Side-chain changes in a minibinder against RNA polymerase subunit sigma-24

The target was RNA polymerase subunit sigma-24 from Actinomycetes, or possibly one domain of it.

Target sequence: MTPVPRQAGIVRDFKVALEAGDVEALVSLLDPGVTAIADGGGQVSTTLRPIEGAERGARSLLLLQDRLKDLTILERTINGQPGLIAQQDGVTVSVYAFEVAGDRITRIWAVRNPEKLRPWTTG

Starting binder sequence: SNEGNEQSPPFEVLDIMARQGEYSEKTVRMVVRFLFEDNSKEEVLKYLLSLEKVYGKKNPEFFKLLFKIYEEVKKEQ

Co-folded model of the target and the binder:
Amino acid sequence: MTPVPRQAGIVRDFKVALEAGDVEALVSLLDPGVTAIADGGGQVSTTLRPIEGAERGARSLLLLQDRLKDLTILERTINGQPGLIAQQDGVTVSVYAFEVAGDRITRIWAVRNPEKLRPWTTG
Amino acid sequence: SNEGNEQSPPFEVLDIMARQGEYSEKTVRMVVRFLFEDNSKEEVLKYLLSLEKVYGKKNPEFFKLLFKIYEEVKKEQ
Repeated sequence: MTPVPRQAGIVRDFKVALEAGDVEALVSLLDPGVTAIADGGGQVSTTLRPIEGAERGARSLLLLQDRLKDLTILERTINGQPGLIAQQDGVTVSVYAFEVAGDRITRIWAVRNPEKLRPWTTG
Repeated sequence: SNEGNEQSPPFEVLDIMARQGEYSEKTVRMVVRFLFEDNSKEEVLKYLLSLEKVYGKKNPEFFKLLFKIYEEVKKEQ
């Protein structure tokens, strides 16, 4: 079990590594079996396997970050746990939730679905 | 409601580009190469065709580029 203050430190380090584009720093924070899931509200589901593993996870998250330039990333409590939000011009466009075990991130959800973002977009 | 449309970040990037029609050739190529790392050419093609089925009329120029890049990356294999 990872205490909330320790989780907050891991999430902050993740934010810093992501902003820096630092693949090695990201990999060091990720469990070898990490999964990353994005929910963008799109209409197309894939039959392809989810991206798993620290190296592929880190690269996939940097690819998503590169596409979403000009965002401000802020630390926020998401469902009672440390998480991140991304804002464009003061409007939240993504929410990041994390599962942490020990000192490593085991799961990342990146939510961009308007239906699920509504609690976060009203200012 | 779009429940159940969770997917890995590279698929989300493709979906965003296909929906918005805003993309760079560099980003499209990086994503397609990423898909080939764990998937067969047949699996990748099936996914790209499913995107075209939904978004092809909205952003046809994106799909012309996407399939051109698919063929190029396939040859690199």

Every structure and binding effect described here was computed, and none was measured.

1. The first variant made two changes to the starting binder, V to L at position 31 and E to Y at position 37, both in helix 2. V31 had rested against target L63, while E37 had lain along target R56 and formed salt bridges with R56 and R59. The variant was predicted to bind less avidly than the start, which remained the working design. It could not be placed reliably on the target, so its contacts were unknown. Losing a negative charge beside two arginines was a plausible cause, although the larger leucine could also have contributed.

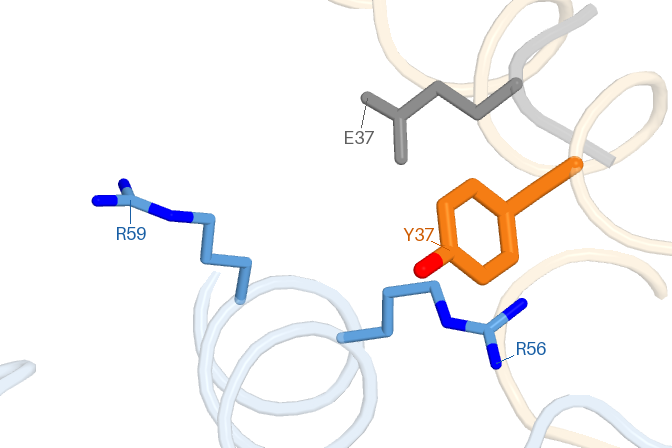
The change of E to Y at position 37 is shown with target R56 and R59; in the close-ups, the old side chain is gray, the new one orange and the target's residues blue. Here and below, any dashes link polar atoms that lie close in one sampled model; some don't hold up in repeat predictions, and the text doesn't count them.

2. Next came T to E at position 27, in helix 2, where the threonine had only grazed target L63. Incorporating this change was not expected to alter affinity appreciably, and it was not kept. E27 lay against target L63 and formed a salt bridge with R67, but it also came near the target's negatively charged D66. Elsewhere, binder Q7 gained a hydrogen bond to the backbone of target V44, while binder S8 lost its hold on target I51. The gains and costs may have roughly cancelled.

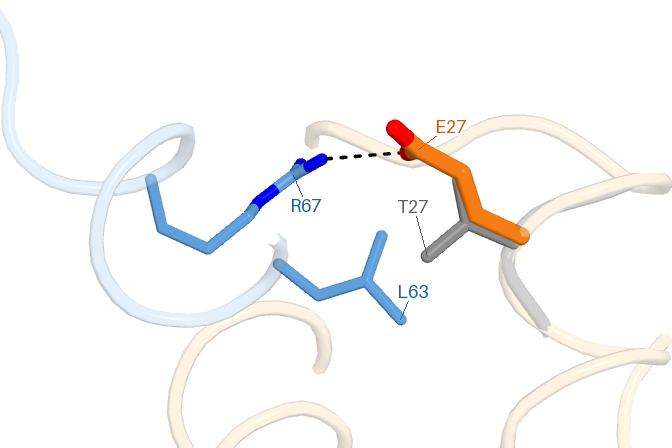
The change of T to E at position 27 is shown with target L63 and R67, with the old binder laid onto the new pose.

3. This variant combined P to E at position 9 with L to Q at position 35. P9, in helix 1, had nestled against target A36, S60 and L64, and L35, in helix 2, had just brushed target L48. The prediction was that the pair weakened binding, so the working design stayed as it was. No dependable bound structure emerged. Both changes put polar groups beside largely nonpolar target residues, where shedding water may have cost more than it returned, but their effects could not be separated.

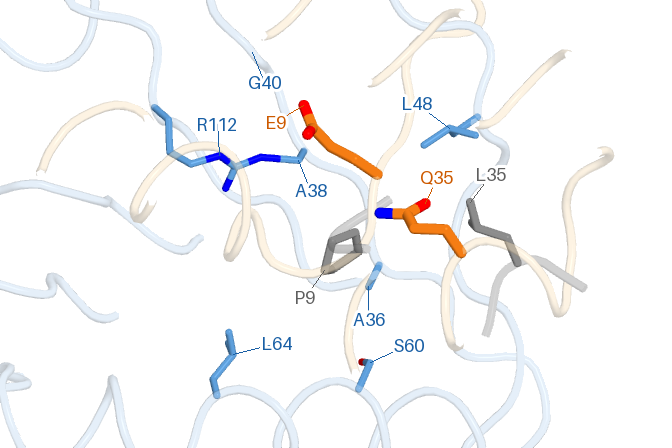
The changes of P to E at position 9 and L to Q at position 35 are shown with target A36, A38, G40, L48, S60, L64 and R112.

4. The change of D to E at position 15 lengthened an acidic side chain in helix 1 that had scarcely reached target G42, Q43 and V44. It was classed as affinity-neutral in the predictions and was set aside. With its extra methylene, E15 lay against target G42 and V44 and hydrogen-bonded to the backbone of Q43. Binder E12 gained a salt bridge with target R112, but binder R19 also came close to that arginine. Repulsion between the two positive charges may have offset the added contacts.

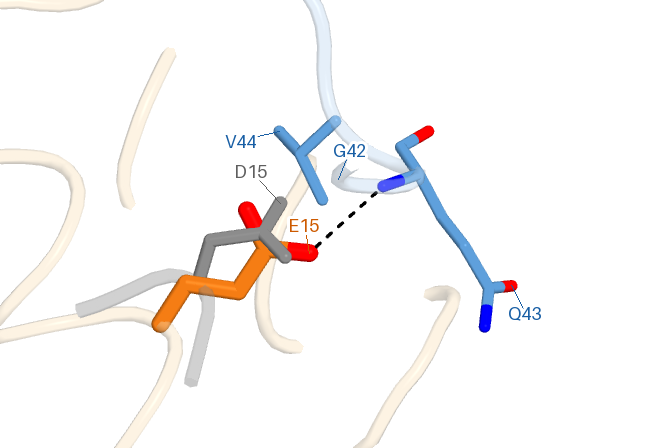
The change of D to E at position 15 is shown with target G42, Q43 and V44.

5. Here F to I at position 34 was paired with K to D at position 46. F34, in helix 2, had pressed against target I51, R56, R59 and S60, with a hydrogen bond from its backbone to R56. K46, in helix 3, had no consistent partner on the target. The variant was predicted to bind less tightly than the working design and was dropped. Its position on the target was uncertain. A smaller, branched isoleucine probably could not cover the surface that the aromatic ring had, though the charge reversal at position 46 might have mattered too.

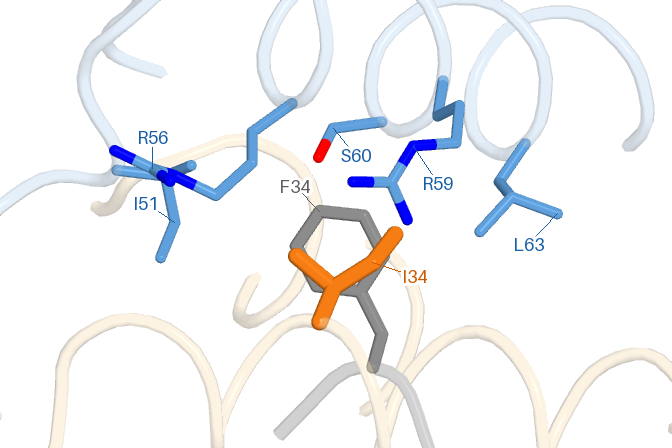
The change of F to I at position 34 is shown with target I51, R56, R59, S60 and L63.

6. Two changes in helix 2 followed, L to R at position 35 and E to N at position 37. L35 had lightly touched target L48, and E37 had paired with target R56 and R59. Incorporating both was expected to reduce affinity, and neither was kept. There was no trustworthy pose from which to read new contacts. Removing an acid and adding an arginine made this stretch of the binder more positive, which probably suited the arginine-bearing target helix poorly. Either change could have been responsible.

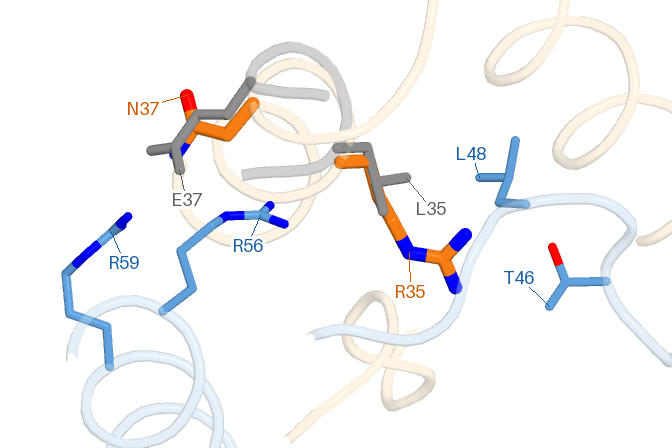
The changes of L to R at position 35 and E to N at position 37 are shown with target T46, L48, R56 and R59, with the variant laid onto the earlier design's pose.

7. This variant replaced two aromatic residues, with F to M at position 34 and Y to E at position 55. F34 had covered target I51, R56, R59 and S60. Y55, in helix 3, had leaned on target V44 and hydrogen-bonded to the backbone of Q43. The computed outcome was weaker binding, and the starting sequence remained the working design. Again no convincing bound arrangement was found. Flexible methionine may have been a poor substitute for a flat ring, in keeping with variant 5, but neither variant changed F34 alone.

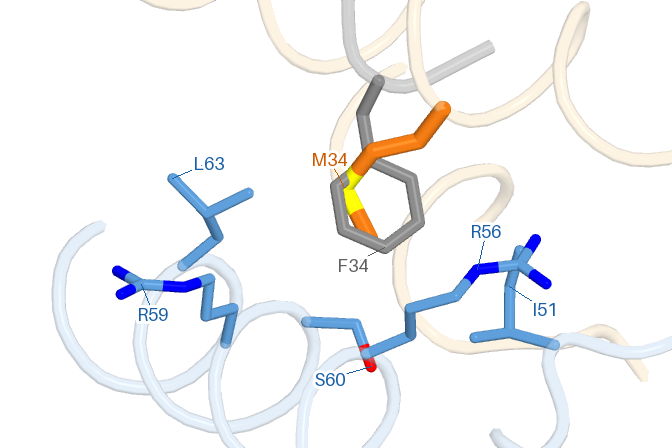
The change of F to M at position 34 is shown with target I51, R56, R59, S60 and L63.

8. The change of F to A at position 11 removed a ring in helix 1 that had sat against target T46 and L48. It was predicted to be affinity-enhancing, and this variant became the working design. A11 made only glancing contact with target L48, but its neighbors adjusted. Binder Q7 now lay against target T46, binder P9 reached target I51, and binder E12 formed a salt bridge with target R112. Hydrogen bonds from binder S8 and E12 to the target backbone were lost. The bulky ring may have kept helix 1 from seating well, which would mean that a side chain can touch the target and still be a hindrance.

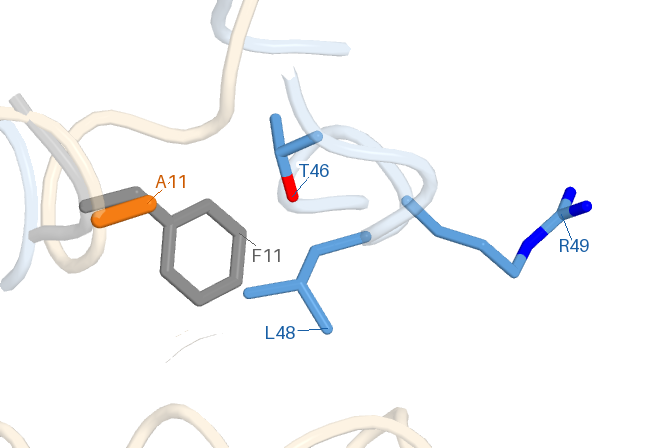
The change of F to A at position 11 is shown with target T46, L48 and R49.

9. With A11 in place, V to W at position 13 enlarged a helix 1 residue that had contacted target L63, L64 and R67. The variant was predicted to bind about as well as the working design and was not adopted. W13 lay against target L64 and R112. Binder T27 and V31 picked up contacts with target L64, while binder P9 and E12 lost theirs. The large ring seemed to redistribute the packing around this leucine without improving it overall.

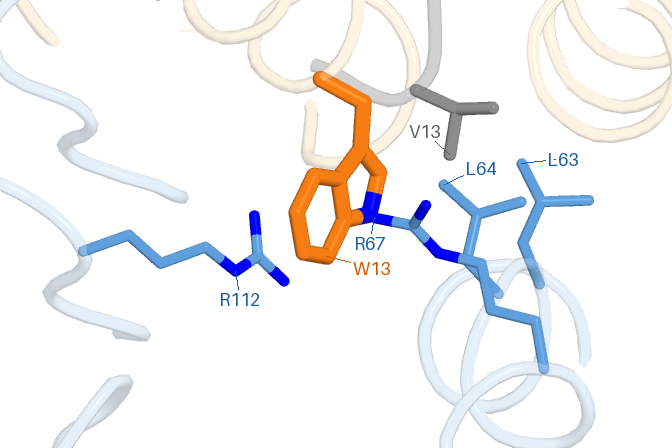
The change of V to W at position 13 is shown with target L63, L64, R67 and R112.

10. The next change was I to D at position 16, in helix 1, where the isoleucine had rested against target R67 and R112. Incorporating it was expected to boost affinity, and D16 joined A11 in the working design. The aspartate formed salt bridges with both arginines. Farther away, binder D38 gained a backbone hydrogen bond to target R49 and closer contact with target R56. Charge pairing was the likely explanation, because isoleucine can lie against an arginine but offers nothing to its charged tip, whereas this carboxylate could engage arginines on either side.

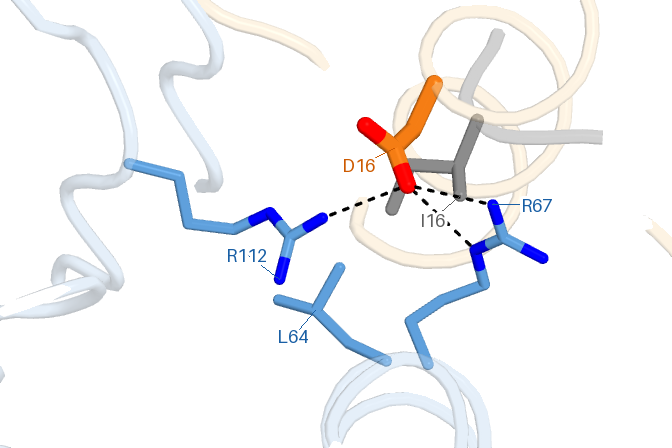
The change of I to D at position 16 is shown with target L64, R67 and R112.

11. The change of L to I at position 35 altered the branching of a helix 2 side chain that by now sat against target L48. The prediction was that it strengthened binding, so I35 was carried forward with A11 and D16. The isoleucine kept the same partner. Binder N39 gained contact with target R49 and binder N5 hydrogen-bonded to the backbone of target V44, while binder P10 and V31 lost contact with target S60 and L63, respectively. A subtly better fit along the target loop was possible, but the contacts did not clearly explain the gain.

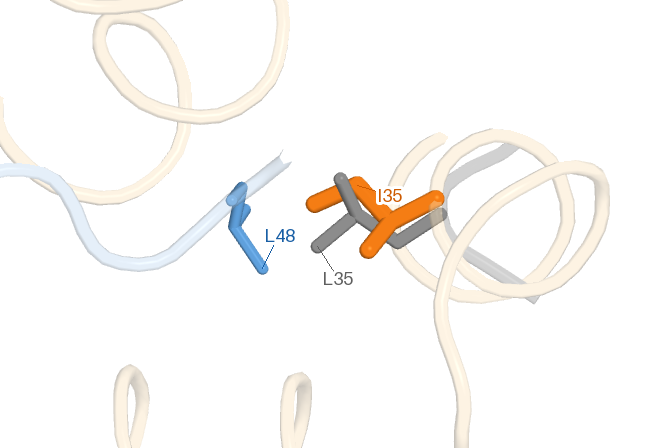
The change of L to I at position 35 is shown with target L48.

12. In the binder's N-terminal loop, G to E at position 4 added a side chain where glycine had only skimmed target D39, G41 and N113. The change was computed to be affinity-neutral and was left out. E4 found no lasting partner, and binder N5 lost its contacts with target V44. The glutamate probably stayed in solvent, where it would have had little influence on binding.

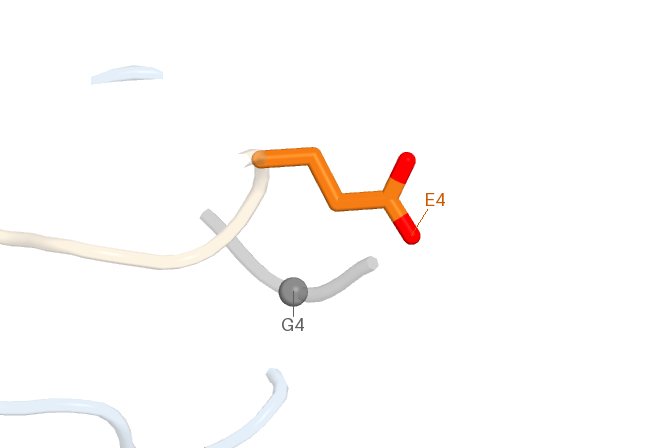
The change of G to E at position 4 is shown with the old binder laid onto the new pose and no target residue near enough to draw.

13. Farther along that loop came Q to Y at position 7. Q7 had shared a backbone-to-backbone hydrogen bond with target A38, hydrogen-bonded to the backbone of V44 and rested on T46. The variant was predicted to bind less avidly than the working design, so Q7 stayed. Y7 preserved the hydrogen bonds but no longer lay against target T46. Binder V13 also lost contact with target L63 and R67, although binder E43 gained a backbone hydrogen bond to target T47. The rigid ring may have fitted this loop less well than the slender glutamine and disturbed the seating of helix 1.

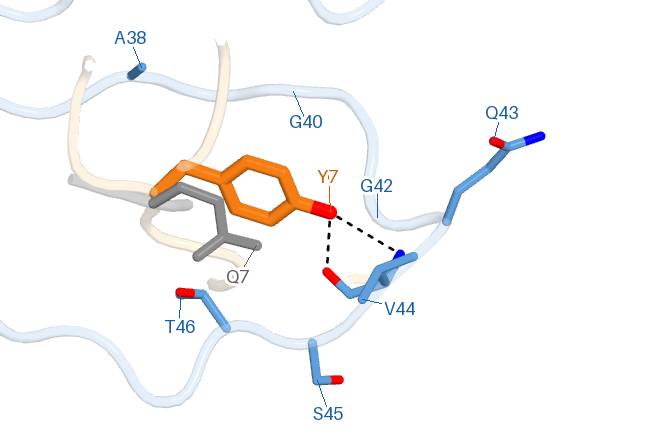
The change of Q to Y at position 7 is shown with target A38, G40, G42, Q43, V44, S45 and T46.

14. The change of E to T at position 22 fell in the loop between helices 1 and 2, where the backbone of E22 had hydrogen-bonded to target R67. Incorporating it was expected to leave affinity about the same, and it was not retained. T22 kept the backbone bond and added a hydrogen bond of its own to the same arginine. The contact that mattered here was probably made by the main chain, which both residues could supply.

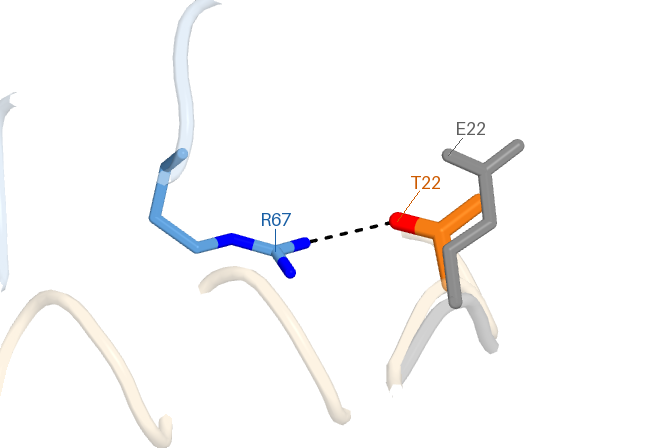
The change of E to T at position 22 is shown with target R67.

15. This variant brought together D to E at position 15 and T to E at position 27. In the working design, D15 had made only faint contact with target G42 and V44, and T27 had no regular target contact. The prediction was that the pair strengthened binding, and both changes entered the working design. E15 lay against target G42 and V44 and hydrogen-bonded to the backbone of Q43 and V44, while E27 formed a salt bridge with target R67. Binder R19 was also no longer close to target R112. Each change had been neutral alone in variants 2 and 4, where each came with a like-charge encounter that did not appear here. The benefit may have depended on the pairing or on the changes adopted in between, so neither glutamate could take the credit alone.

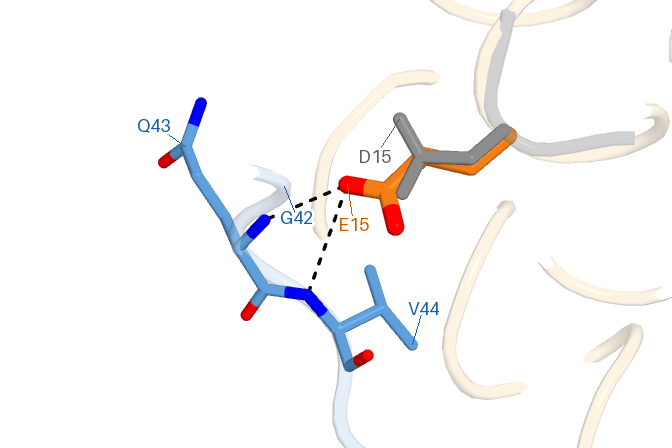
The change of D to E at position 15 is shown with target G42, Q43 and V44.

16. Two helix 1 changes came next, P to Y at position 9 and E to M at position 15. P9 had been tucked among target A36, I37, I51, S60 and L64, and E15 had held the target loop from G42 to V44. The pair was classed as affinity-reducing in the predictions and was discarded. Of the proline's partners, Y9 retained only S60. M15 still lay against target G42 and V44 but lost the hydrogen bonds, and binder E12 and V13 lost packing against the target helix. Tyrosine was probably too large for the proline's niche, and methionine lacked the carboxylate, so either or both could have done the harm.

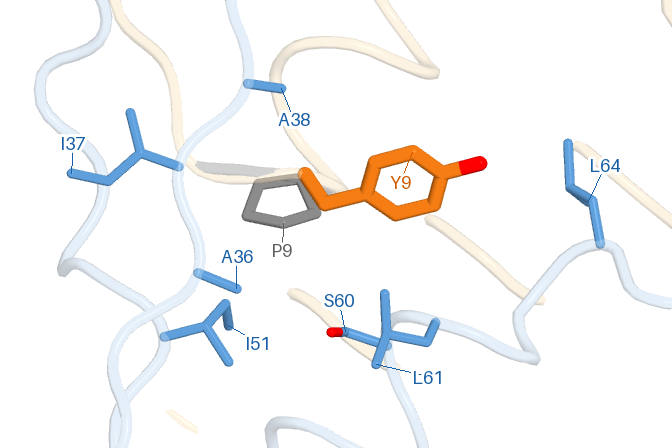
The change of P to Y at position 9 is shown with target A36, I37, A38, I51, S60, L61 and L64.

17. The change of E to D at position 22 shortened the loop residue whose backbone had bonded to target R67. The variant was predicted to bind about as well as the working design, so E22 stayed. D22 made the same backbone hydrogen bond. As with threonine in variant 14, this suggested that the side chain mattered little as long as the main chain stayed in place.

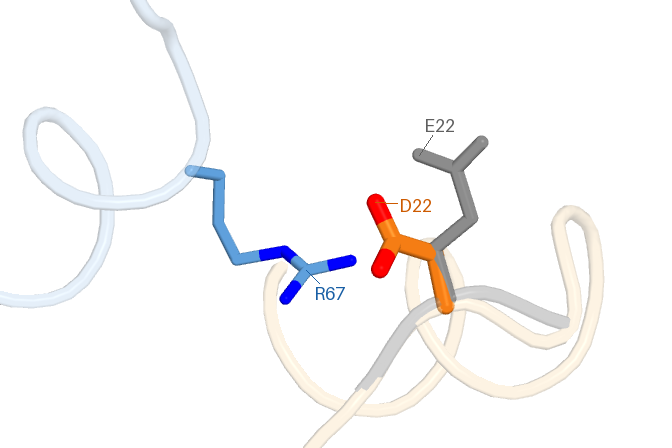
The change of E to D at position 22 is shown with target R67.

The best design overall was variant 15, which was predicted to bind far better than the start and had a confidently modelled interface. It carried F to A at position 11, D to E at position 15, I to D at position 16, T to E at position 27 and L to I at position 35.

Final binder sequence: SNEGNEQSPPAEVLEDMARQGEYSEKEVRMVVRFIFEDNSKEEVLKYLLSLEKVYGKKNPEFFKLLFKIYEEVKKEQ

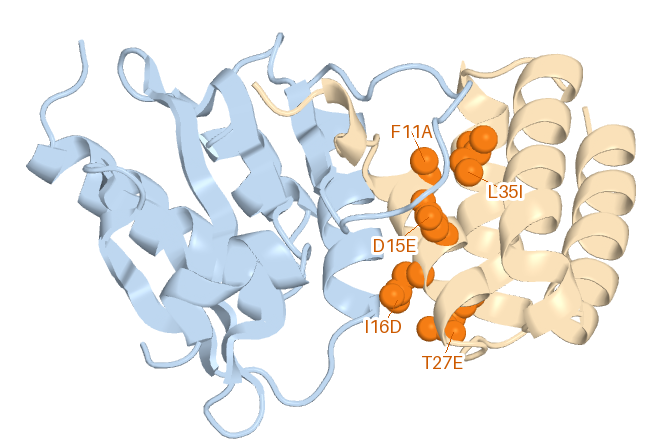
The whole final complex is shown with the target in pale blue, the binder in pale orange and the side chains that differ from the start as orange spheres.

The predictions favored a binder that met the target's arginines with well-placed acids. Binder D16, between target R67 and R112, was the clearest case because it was changed alone. Around it, binder E12 paired with target R112 and binder E27 with target R67. In a second cluster, binder E37 and D38 engaged target R56, with E37 also reaching R59. Glutamate at binder position 15 reached the backbone of target Q43 and V44, though its predicted benefit appeared only alongside E27 in the later design.

The predictions also favored nonpolar side chains of suitable size and shape. These were a compact proline at binder position 9, a small alanine at 11, isoleucine at 35 against target L48, and the phenylalanine at 34 spread across target I51 and the helix from R56 to L63. Binder Q7, Y47, L51 and V54 lined the target loop around V44, while binder V13 and M30 covered target L63. Binder positions 4, 13 and 22 tolerated the replacements tried without a predicted gain.

The clearest things to avoid were the aromatic rings tried at binder positions 7 and 11. The predictions also went against every variant that replaced P9, F34 or E37, or put a polar residue at position 35, although each of those changes came with a second one and its individual cost remained uncertain.